# An antibody against an arginine-rich face of a helix-turn-helix protein

An arginine asks two things of a partner: its charged tip seeks a carboxylate or backbone oxygen, while its long stem can lie against hydrocarbon. The site considered here, on an HTH cro/C1-type domain-containing protein from Zavarzinia, mixes arginines with polar and hydrophobic side chains. The problem is to find which chemistry suits each spot.

Target sequence: MSAARALFAVVTALAQARLEKGLTLEAVASRVGVSAQALDQWERRQVMPRLENLFGWARALGMTIRVTSGEDQ

Starting antibody variable domains: VH: EVQLVESGGGLVQPGGSLRLSCAASGFIFDVDPFHWVRQAPGKGLEWVASIDADDGETSYADSVKGRFTISADTSKNTAYLQMNSLRAEDTAVYYCARGLPYYDKSRGREVFYIDYWGQGTLVTVSS VL: DIQMTQSPSSLSASVGDRVTITCRASQSISNLLAWYQQKPGKAPKLLIYSASYRQSGVPSRFSGSRSGTDFTLTISSLQPEDFATYYCQQDYSLPYTFGQGTKVEIK

Here is the predicted structure of the unmutated complex.
Amino acid sequence: MSAARALFAVVTALAQARLEKGLTLEAVASRVGVSAQALDQWERRQVMPRLENLFGWARALGMTIRVTSGEDQ
Amino acid sequence: EVQLVESGGGLVQPGGSLRLSCAASGFIFDVDPFHWVRQAPGKGLEWVASIDADDGETSYADSVKGRFTISADTSKNTAYLQMNSLRAEDTAVYYCARGLPYYDKSRGREVFYIDYWGQGTLVTVSS
Amino acid sequence: DIQMTQSPSSLSASVGDRVTITCRASQSISNLLAWYQQKPGKAPKLLIYSASYRQSGVPSRFSGSRSGTDFTLTISSLQPEDFATYYCQQDYSLPYTFGQGTKVEIK
């Protein structure tokens, strides 16, 4: 799996979390401090969020992003 | 903005070949899967082929296996469908489409729904 | 292969009516079903994905629901621009399969 595919797995998880929580683009974008259009472009893979916005997006959804070791189990 | 533009359709005799192209823009091409879906005149939709643009893995409908080849050139943001040994039943509008992921928690894998379609290119196979 | 049985094949309704289209999967597909609208001479357009999520820009009168292997597209108040053929599609596994379509005519 390429680094780009791995990065987009995070984007997928955040986009899906918004839908599962029943939150609008407007509500989440407001919490992140961006426009609803920007959030829509992130979710549709048209534009990559800056790193700080990726973490802000997770936080707006009550989620955290963690780095763990890639071990054999 | 997302754009998918198909080309390469036309009239061809049975047993002939055509190569379809799908030029993509407005999204990151090299990670999203591409699909070809066809629609015979007055009929419904039929999935034809898919390619994972990241690793090049391909899948085909049974009706086209061994005759059609899907490929992608990430340097040109273009997907292709090489169609050989064409038959009358291959007559259809061929749509290029891209997939976006949805994580299927029950199976622990990504699945892909089609969120955008090109306008299609007509392939007519007749004597 | 997963068969998608769509009903009705066609319907006529008046502007303002509630319209319901049903799609049945031949096996469990979880919620992995999409609904498309196709107008004559045009490409399909995504309305609903994952059974119930409305695509960005789709009017709120369109909604989707699931009961087991039965999936429903509802148009709460039919508008003149809703003349089209509607397709369901499972994206649970390859080969992707579509319902045969429902043609909606305004009368």

Residues are numbered sequentially along each chain. All structures and binding outcomes are computed, and none is measured.

The site comprises a helical stretch of the target carrying R5, F8, T12, Q16, L19 and E20, together with R44 and the following loop through R45 and Q46. The heavy chain supplies most of the starting contacts, while the light chain covers L19. Each candidate is made from, and compared with, the best design so far.

## The light-chain flank and the third heavy-chain loop

Carrying heavy-chain E110S with light-chain Y53I+S56Y, the binder is predicted to attach much less firmly. Originally, Y53 rests on the target's L19, E110 grazes its R5, A9 and T12, and S56 grazes its L25, D40 and R44. The candidate has no reliable bound arrangement, and the blame cannot be divided among its substitutions. The starting design stays.

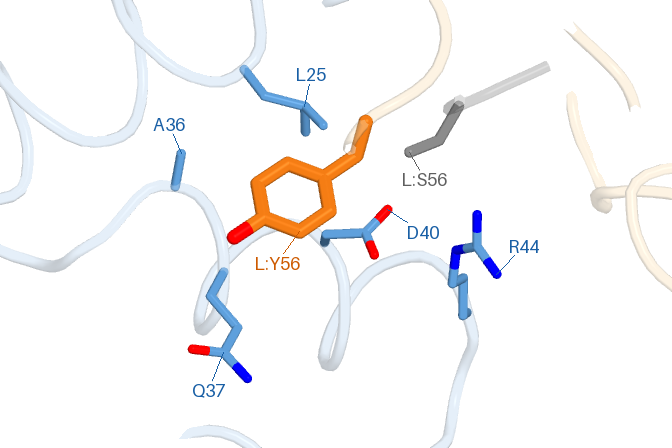
Light-chain S56Y near the target's L25, D40 and R44, with the old side chain gray, the new one orange and target residues blue. These views use one predicted model apiece and draw its polar contacts as dashes; some don't hold up in repeat predictions, and the text doesn't count them.

Incorporating light-chain D91F is expected to leave affinity about the same. Neither residue at this third-loop position touches the target consistently, so the added ring apparently finds no partner. It is not kept.

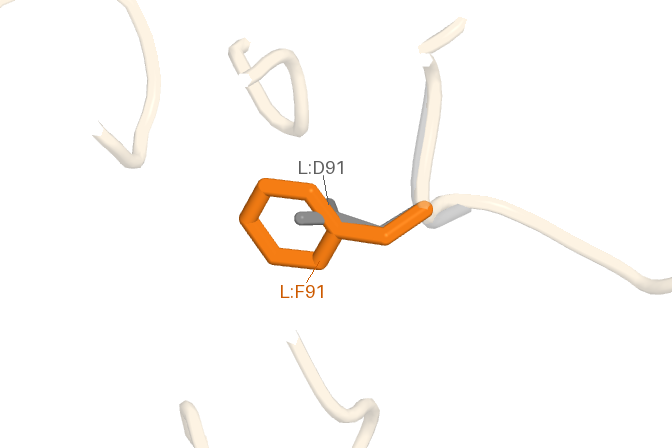
Light-chain D91F, with no target residue close enough to draw.

Relative to the best design so far, heavy-chain E110D makes a far poorer predicted binder. The glutamate only brushes the target's R5, A9 and T12, yet with aspartate no dependable pose emerges. Since the charge is unchanged, reach or loop shape may be what matters. E110 stays.

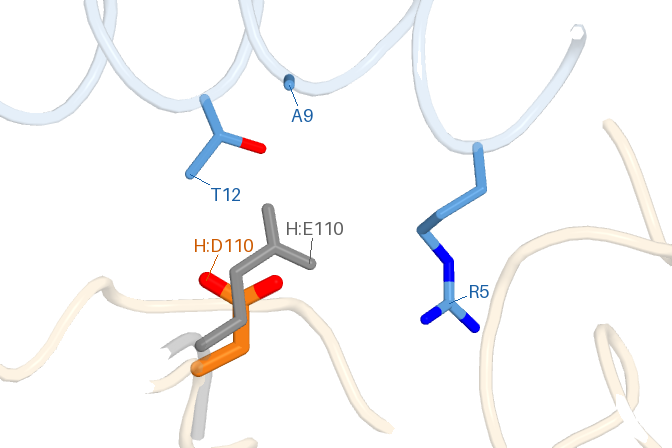
Heavy-chain E110D beside the target's R5, A9 and T12.

For the heavy-chain Y102W variant, predicted binding improves. Both rings lie against the target's Q16, and the broader indole plausibly covers more of this helical surface. W102 is carried forward.

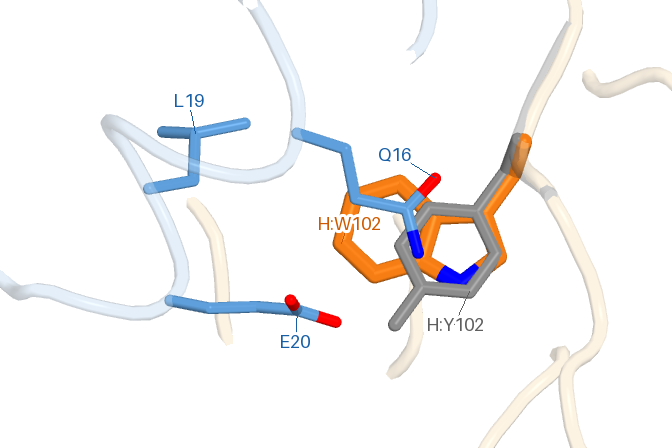
Heavy-chain Y102W with the target's Q16, L19 and E20.

In the event of heavy-chain W102L, computed affinity falls sharply. The tryptophan's contact with the target's Q16 gives way to a complex that cannot be placed with confidence. Leucine is also hydrophobic, which suggests that the position needs a broad, flat ring. W102 remains.

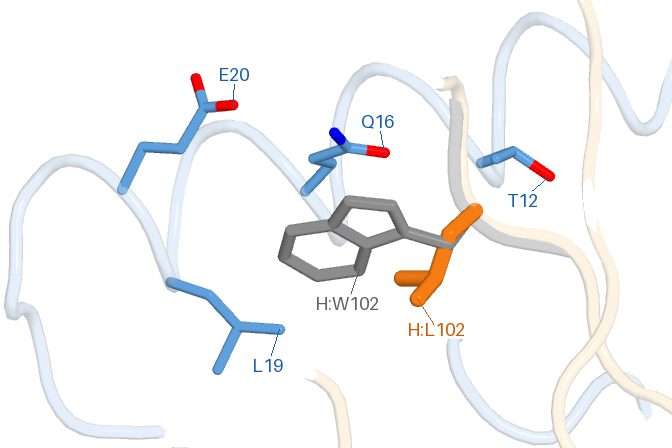
Heavy-chain W102L with the target's T12, Q16, L19 and E20.

Carrying light-chain N31S, the binder is predicted to attach about as firmly as before. This first-loop position has no lasting contact with the target in either form, and the substitution is left behind.

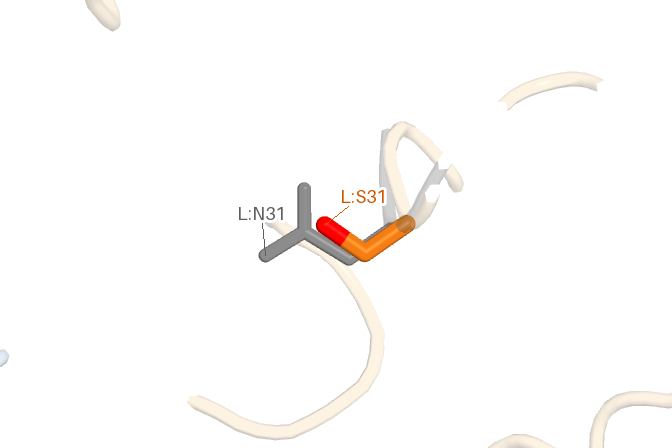
Light-chain N31S, with no target residue within drawing range.

## Heavy-chain loops along the helix and R45

Incorporating heavy-chain V31D+R98Y+P101T is expected to reduce affinity greatly. Beforehand, V31 lies against the target's A4, R5 and F8, and P101 against its T12 and R45. R98 hydrogen-bonds to the backbone of the target's R44, despite their like charges. The candidate yields no trustworthy pose and is dropped. Polar groups in nonpolar contacts and loss of the hydrogen bond are both plausible, unseparated causes.

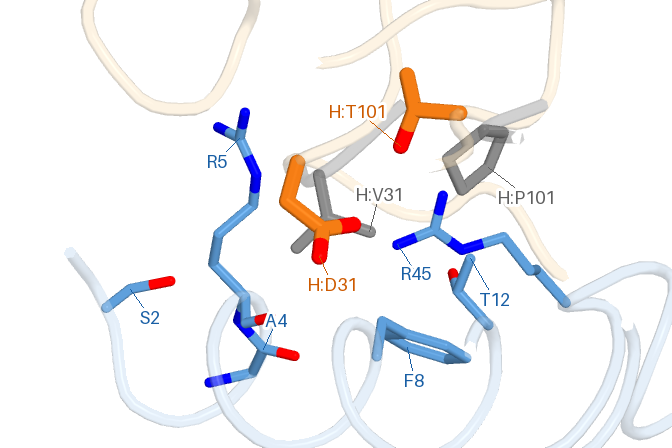
Heavy-chain V31D and P101T, laid onto the earlier design's pose, near the target's A4, R5, F8, T12 and R45.

Relative to the best design so far, heavy-chain V31I gives a roughly equivalent predicted binder. Valine touches the target's A4, R5 and F8, whereas isoleucine holds no steady contact. The contacts do not explain why this costs so little. V31 is retained.

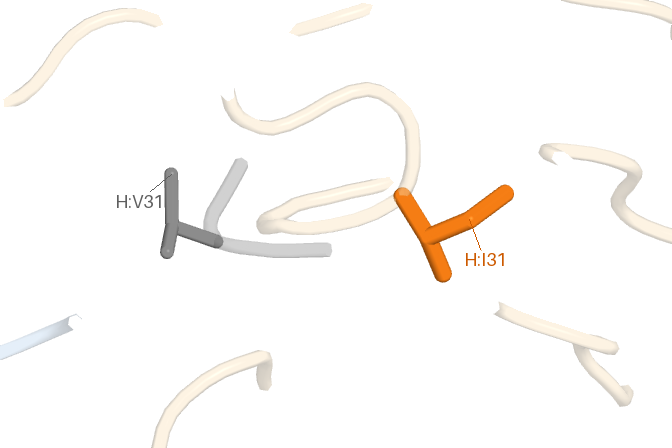
Heavy-chain V31I, with the old binder laid onto the new pose and no target residue near enough to draw.

For the heavy-chain D32V variant, predicted binding improves greatly. The aspartate both lies against the target's R45 and forms a salt bridge with it, while valine keeps only the packing. Heavy-chain V31 now also reaches R45, the backbone of heavy-chain G26 bonds to the target's Q46, and heavy-chain D54 bonds to the backbone of its S2. Light-chain S56 loses a hydrogen bond to the target's D40.

A salt bridge must repay the cost of stripping water from its charges. Here, a nonpolar neighbor for the arginine's stem seems the better bargain, and may let the loop settle more closely. V32 is carried forward.

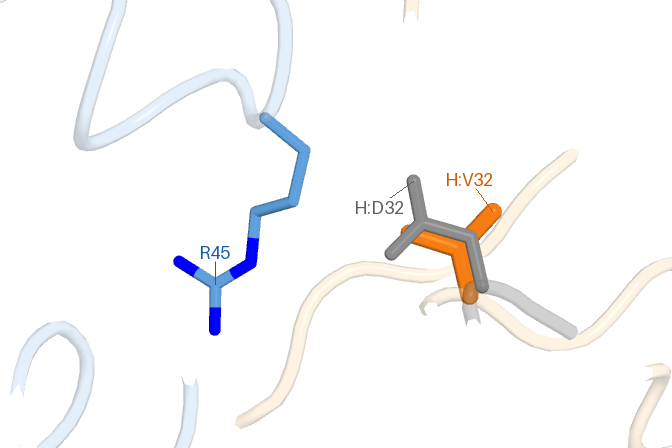
Heavy-chain D32V against the target's R45.

In the event of heavy-chain E110D on this new background, computed affinity again drops steeply. Glutamate skims the target's A9 and T12, aspartate makes no persistent contact, and heavy-chain D54 loses a hydrogen bond to the target's S2. The shorter side chain may disturb the fit beyond its own position. E110 stays.

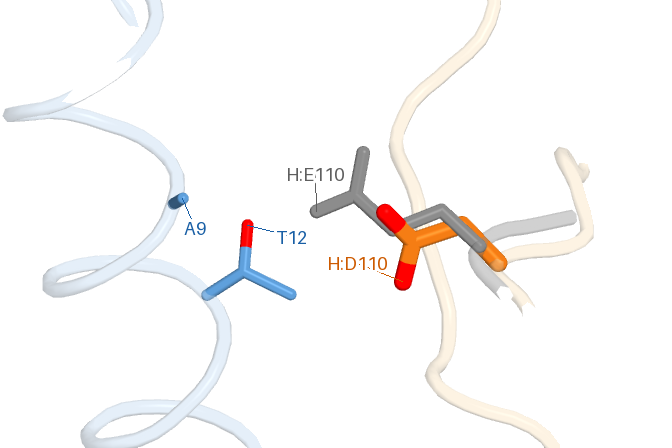
Heavy-chain E110D near the target's A9 and T12.

Carrying heavy-chain I28D+D52L+W102L, the binder is predicted to attach far less firmly. I28 nestles against the target's F8 and M48 and shares a backbone hydrogen bond with its R45, whereas D28 only grazes F8 and R45. L52 replaces a salt bridge to the target's R5 with packing, and L102 scarcely reaches its Q16.

Heavy-chain G26 and F27 also lose the target's Q46, and V31 loses its R45. New bonds from heavy-chain E110 to the target's R5, and from light-chain S56 to its D40 and R44, evidently do not compensate. Only W102L has been tested alone, so the other shares are unknown. The candidate is discarded.

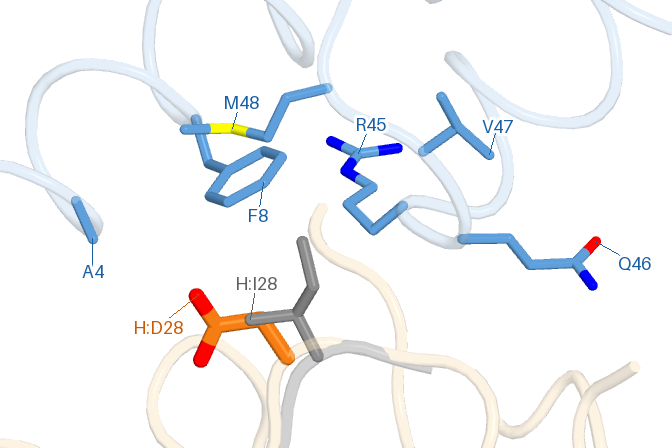
Heavy-chain I28D among the target's F8, R45 and M48.

## Around the target's L19, Q46 and N-terminus

Incorporating light-chain Y53M is expected to reduce affinity. Both side chains in the second light-chain loop rest on the target's L19, but a rigid ring may cover the leucine better than a flexible chain does. Y53 is kept.

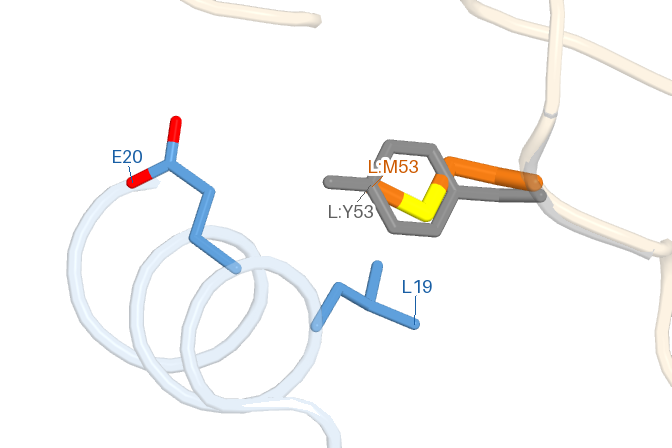
Light-chain Y53M beside the target's L19 and E20.

Relative to the best design so far, heavy-chain D52Q+D54T+R98W makes a much poorer predicted binder. Both aspartates, in the second heavy-chain loop, form salt bridges with the target's R5. D54 also hydrogen-bonds to its S2, and R98 to its R44 backbone. With all these charges removed together, no convincing pose remains, and the candidate is set aside.

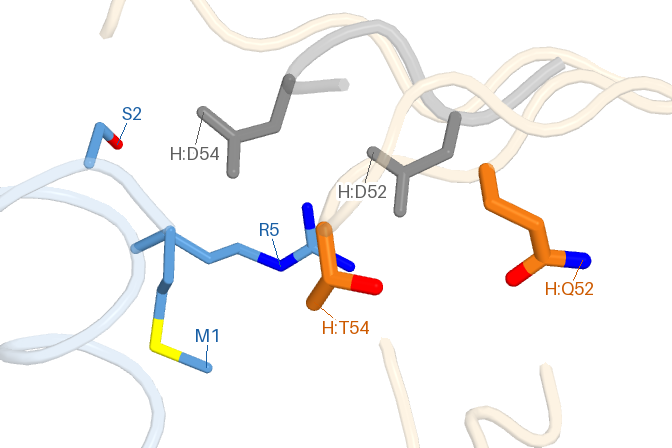
Heavy-chain D52Q and D54T, laid onto the earlier design's pose, by the target's M1, S2 and R5.

For the heavy-chain G26T variant, predicted binding deteriorates. The backbone hydrogen bond to the target's Q46 survives, so the contacts offer no explanation. Glycine may allow a turn that a branched residue strains. G26 stays.

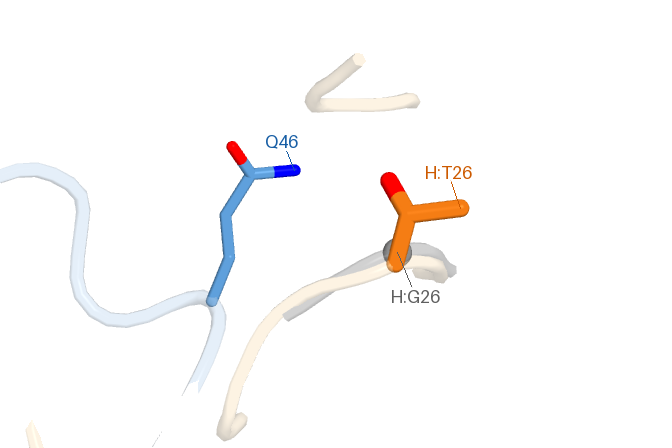
Heavy-chain G26T next to the target's Q46.

In the event of heavy-chain D54G, computed affinity decreases. The aspartate hydrogen-bonds to the target's S2, including its backbone, and pairs with its R5. Glycine merely brushes R5. One carboxylate serving both neighbors appears well suited to this end of the helix, and D54 is retained.

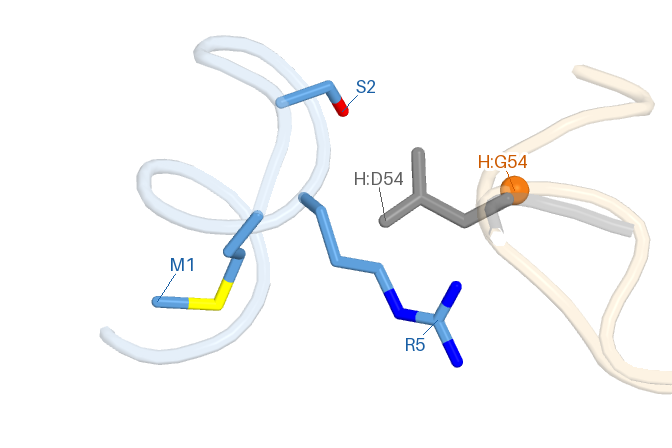
Heavy-chain D54G with the target's M1, S2 and R5.

## The target's R44 and R5

Carrying heavy-chain P33S with light-chain S30N+Q55E, the binder is predicted to attach more firmly. Positions 33 and 30 have no steady target contact before or after. Q55 only grazes the target's R44, whereas E55 forms a salt bridge with it.

In the heavy chain, W102 gains the target's L19, E110 pairs with its R5 and F112 packs against that arginine, while P101 loses the target's T12. The E55 bridge is an attractive explanation, but no variant isolates it. All three substitutions are carried forward.

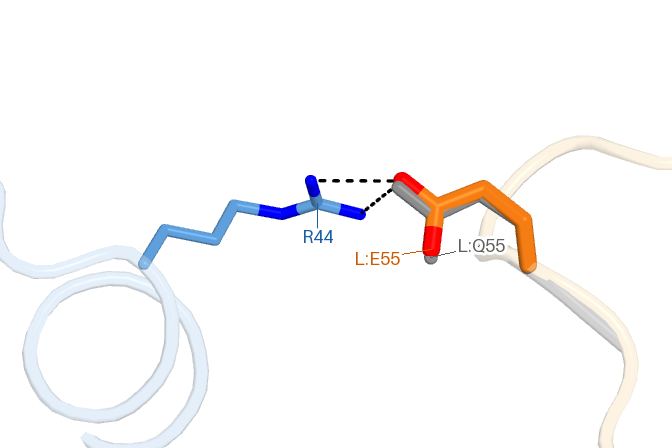
Light-chain Q55E facing the target's R44.

Incorporating heavy-chain D54N with light-chain Y53H+S56A is expected to reduce affinity. N54 still hydrogen-bonds to the target's S2 and touches its R5, but loses the salt bridge and the bond to the S2 backbone. H53 still meets the target's L19, and A56, like serine, remains marginal. Heavy-chain L100 and F112 lose contact with the target's R45 and R5, respectively. The missing charge may contribute, though it is not tested alone. The candidate is not kept.

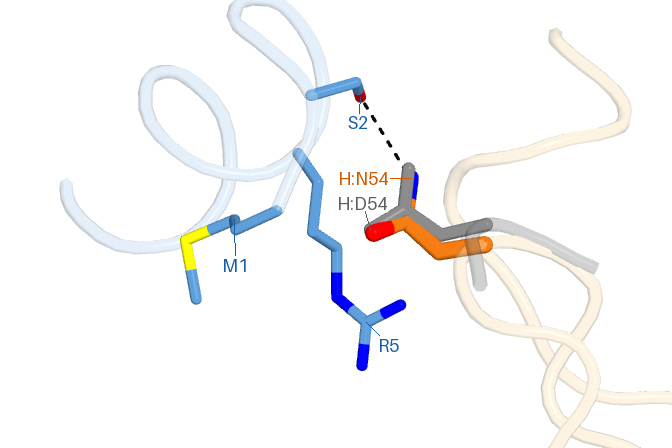
Heavy-chain D54N by the target's M1, S2 and R5.

Relative to the best design so far, heavy-chain D52G+D54G+L100V makes a poorer predicted binder. The glycines give up the salt bridges to the target's R5 and the bonds to its S2, while V100, like leucine, lies against its R45. Heavy-chain D55 steps in to pair with R5, but heavy-chain F112 loses that arginine. The replacement bridge seems insufficient, although the substitutions cannot be weighed separately. None is adopted.

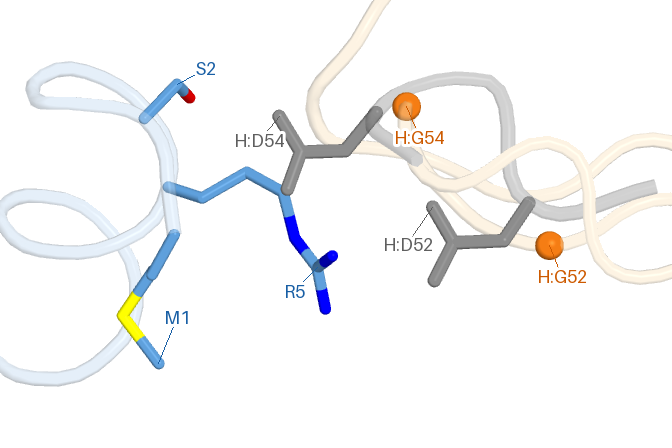
Heavy-chain D52G and D54G near the target's M1, S2 and R5.

## What the target wants from a binder

The best design overall carries heavy-chain D32V+P33S+Y102W and light-chain S30N+Q55E. It is predicted to bind far better than the starting antibody, with a confidently modelled interface.

Final sequences: VH: EVQLVESGGGLVQPGGSLRLSCAASGFIFDVVSFHWVRQAPGKGLEWVASIDADDGETSYADSVKGRFTISADTSKNTAYLQMNSLRAEDTAVYYCARGLPWYDKSRGREVFYIDYWGQGTLVTVSS VL: DIQMTQSPSSLSASVGDRVTITCRASQSINNLLAWYQQKPGKAPKLLIYSASYRESGVPSRFSGSRSGTDFTLTISSLQPEDFATYYCQQDYSLPYTFGQGTKVEIK

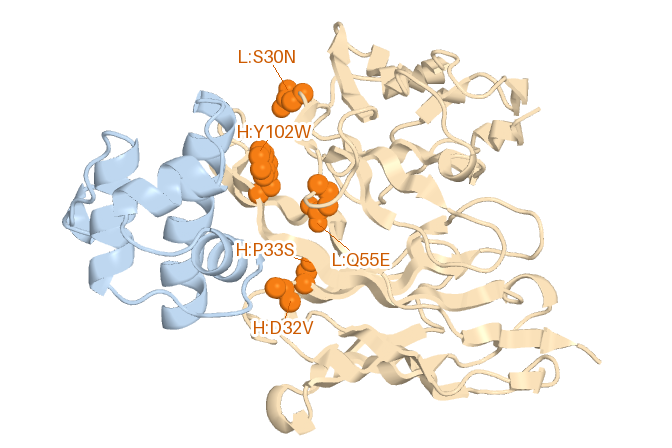
The whole final complex, with the target pale blue, the binder pale orange and side chains that differ from the start as orange spheres.

The predictions favor treating the target's arginines differently. R5 suits carboxylates, supplied by heavy-chain D52, D54 and E110, with the evidence from single substitutions supporting aspartate at 54 and the longer glutamate at 110. R45 suits nonpolar company from heavy-chain V31, V32, L100 and P101. R44 accepts a backbone hydrogen bond from heavy-chain R98 and a salt bridge from light-chain E55, though neither is tested alone.

Along the target's Q16 and L19, the predictions favor aromatic rings: tryptophan at heavy-chain 102 and tyrosine at light-chain 53. The favored design also keeps heavy-chain I28 against the target's F8 and M48, heavy-chain G26 beside its Q46, and heavy-chain K105 paired with its E20.

They argue against shortening heavy-chain E110, removing the side chain of heavy-chain D54, putting threonine at heavy-chain 26, or trading those rings for nonaromatic chains. They also caution against assuming that every arginine wants an acid, since at heavy-chain 32 a small hydrophobic residue is predicted to do far better.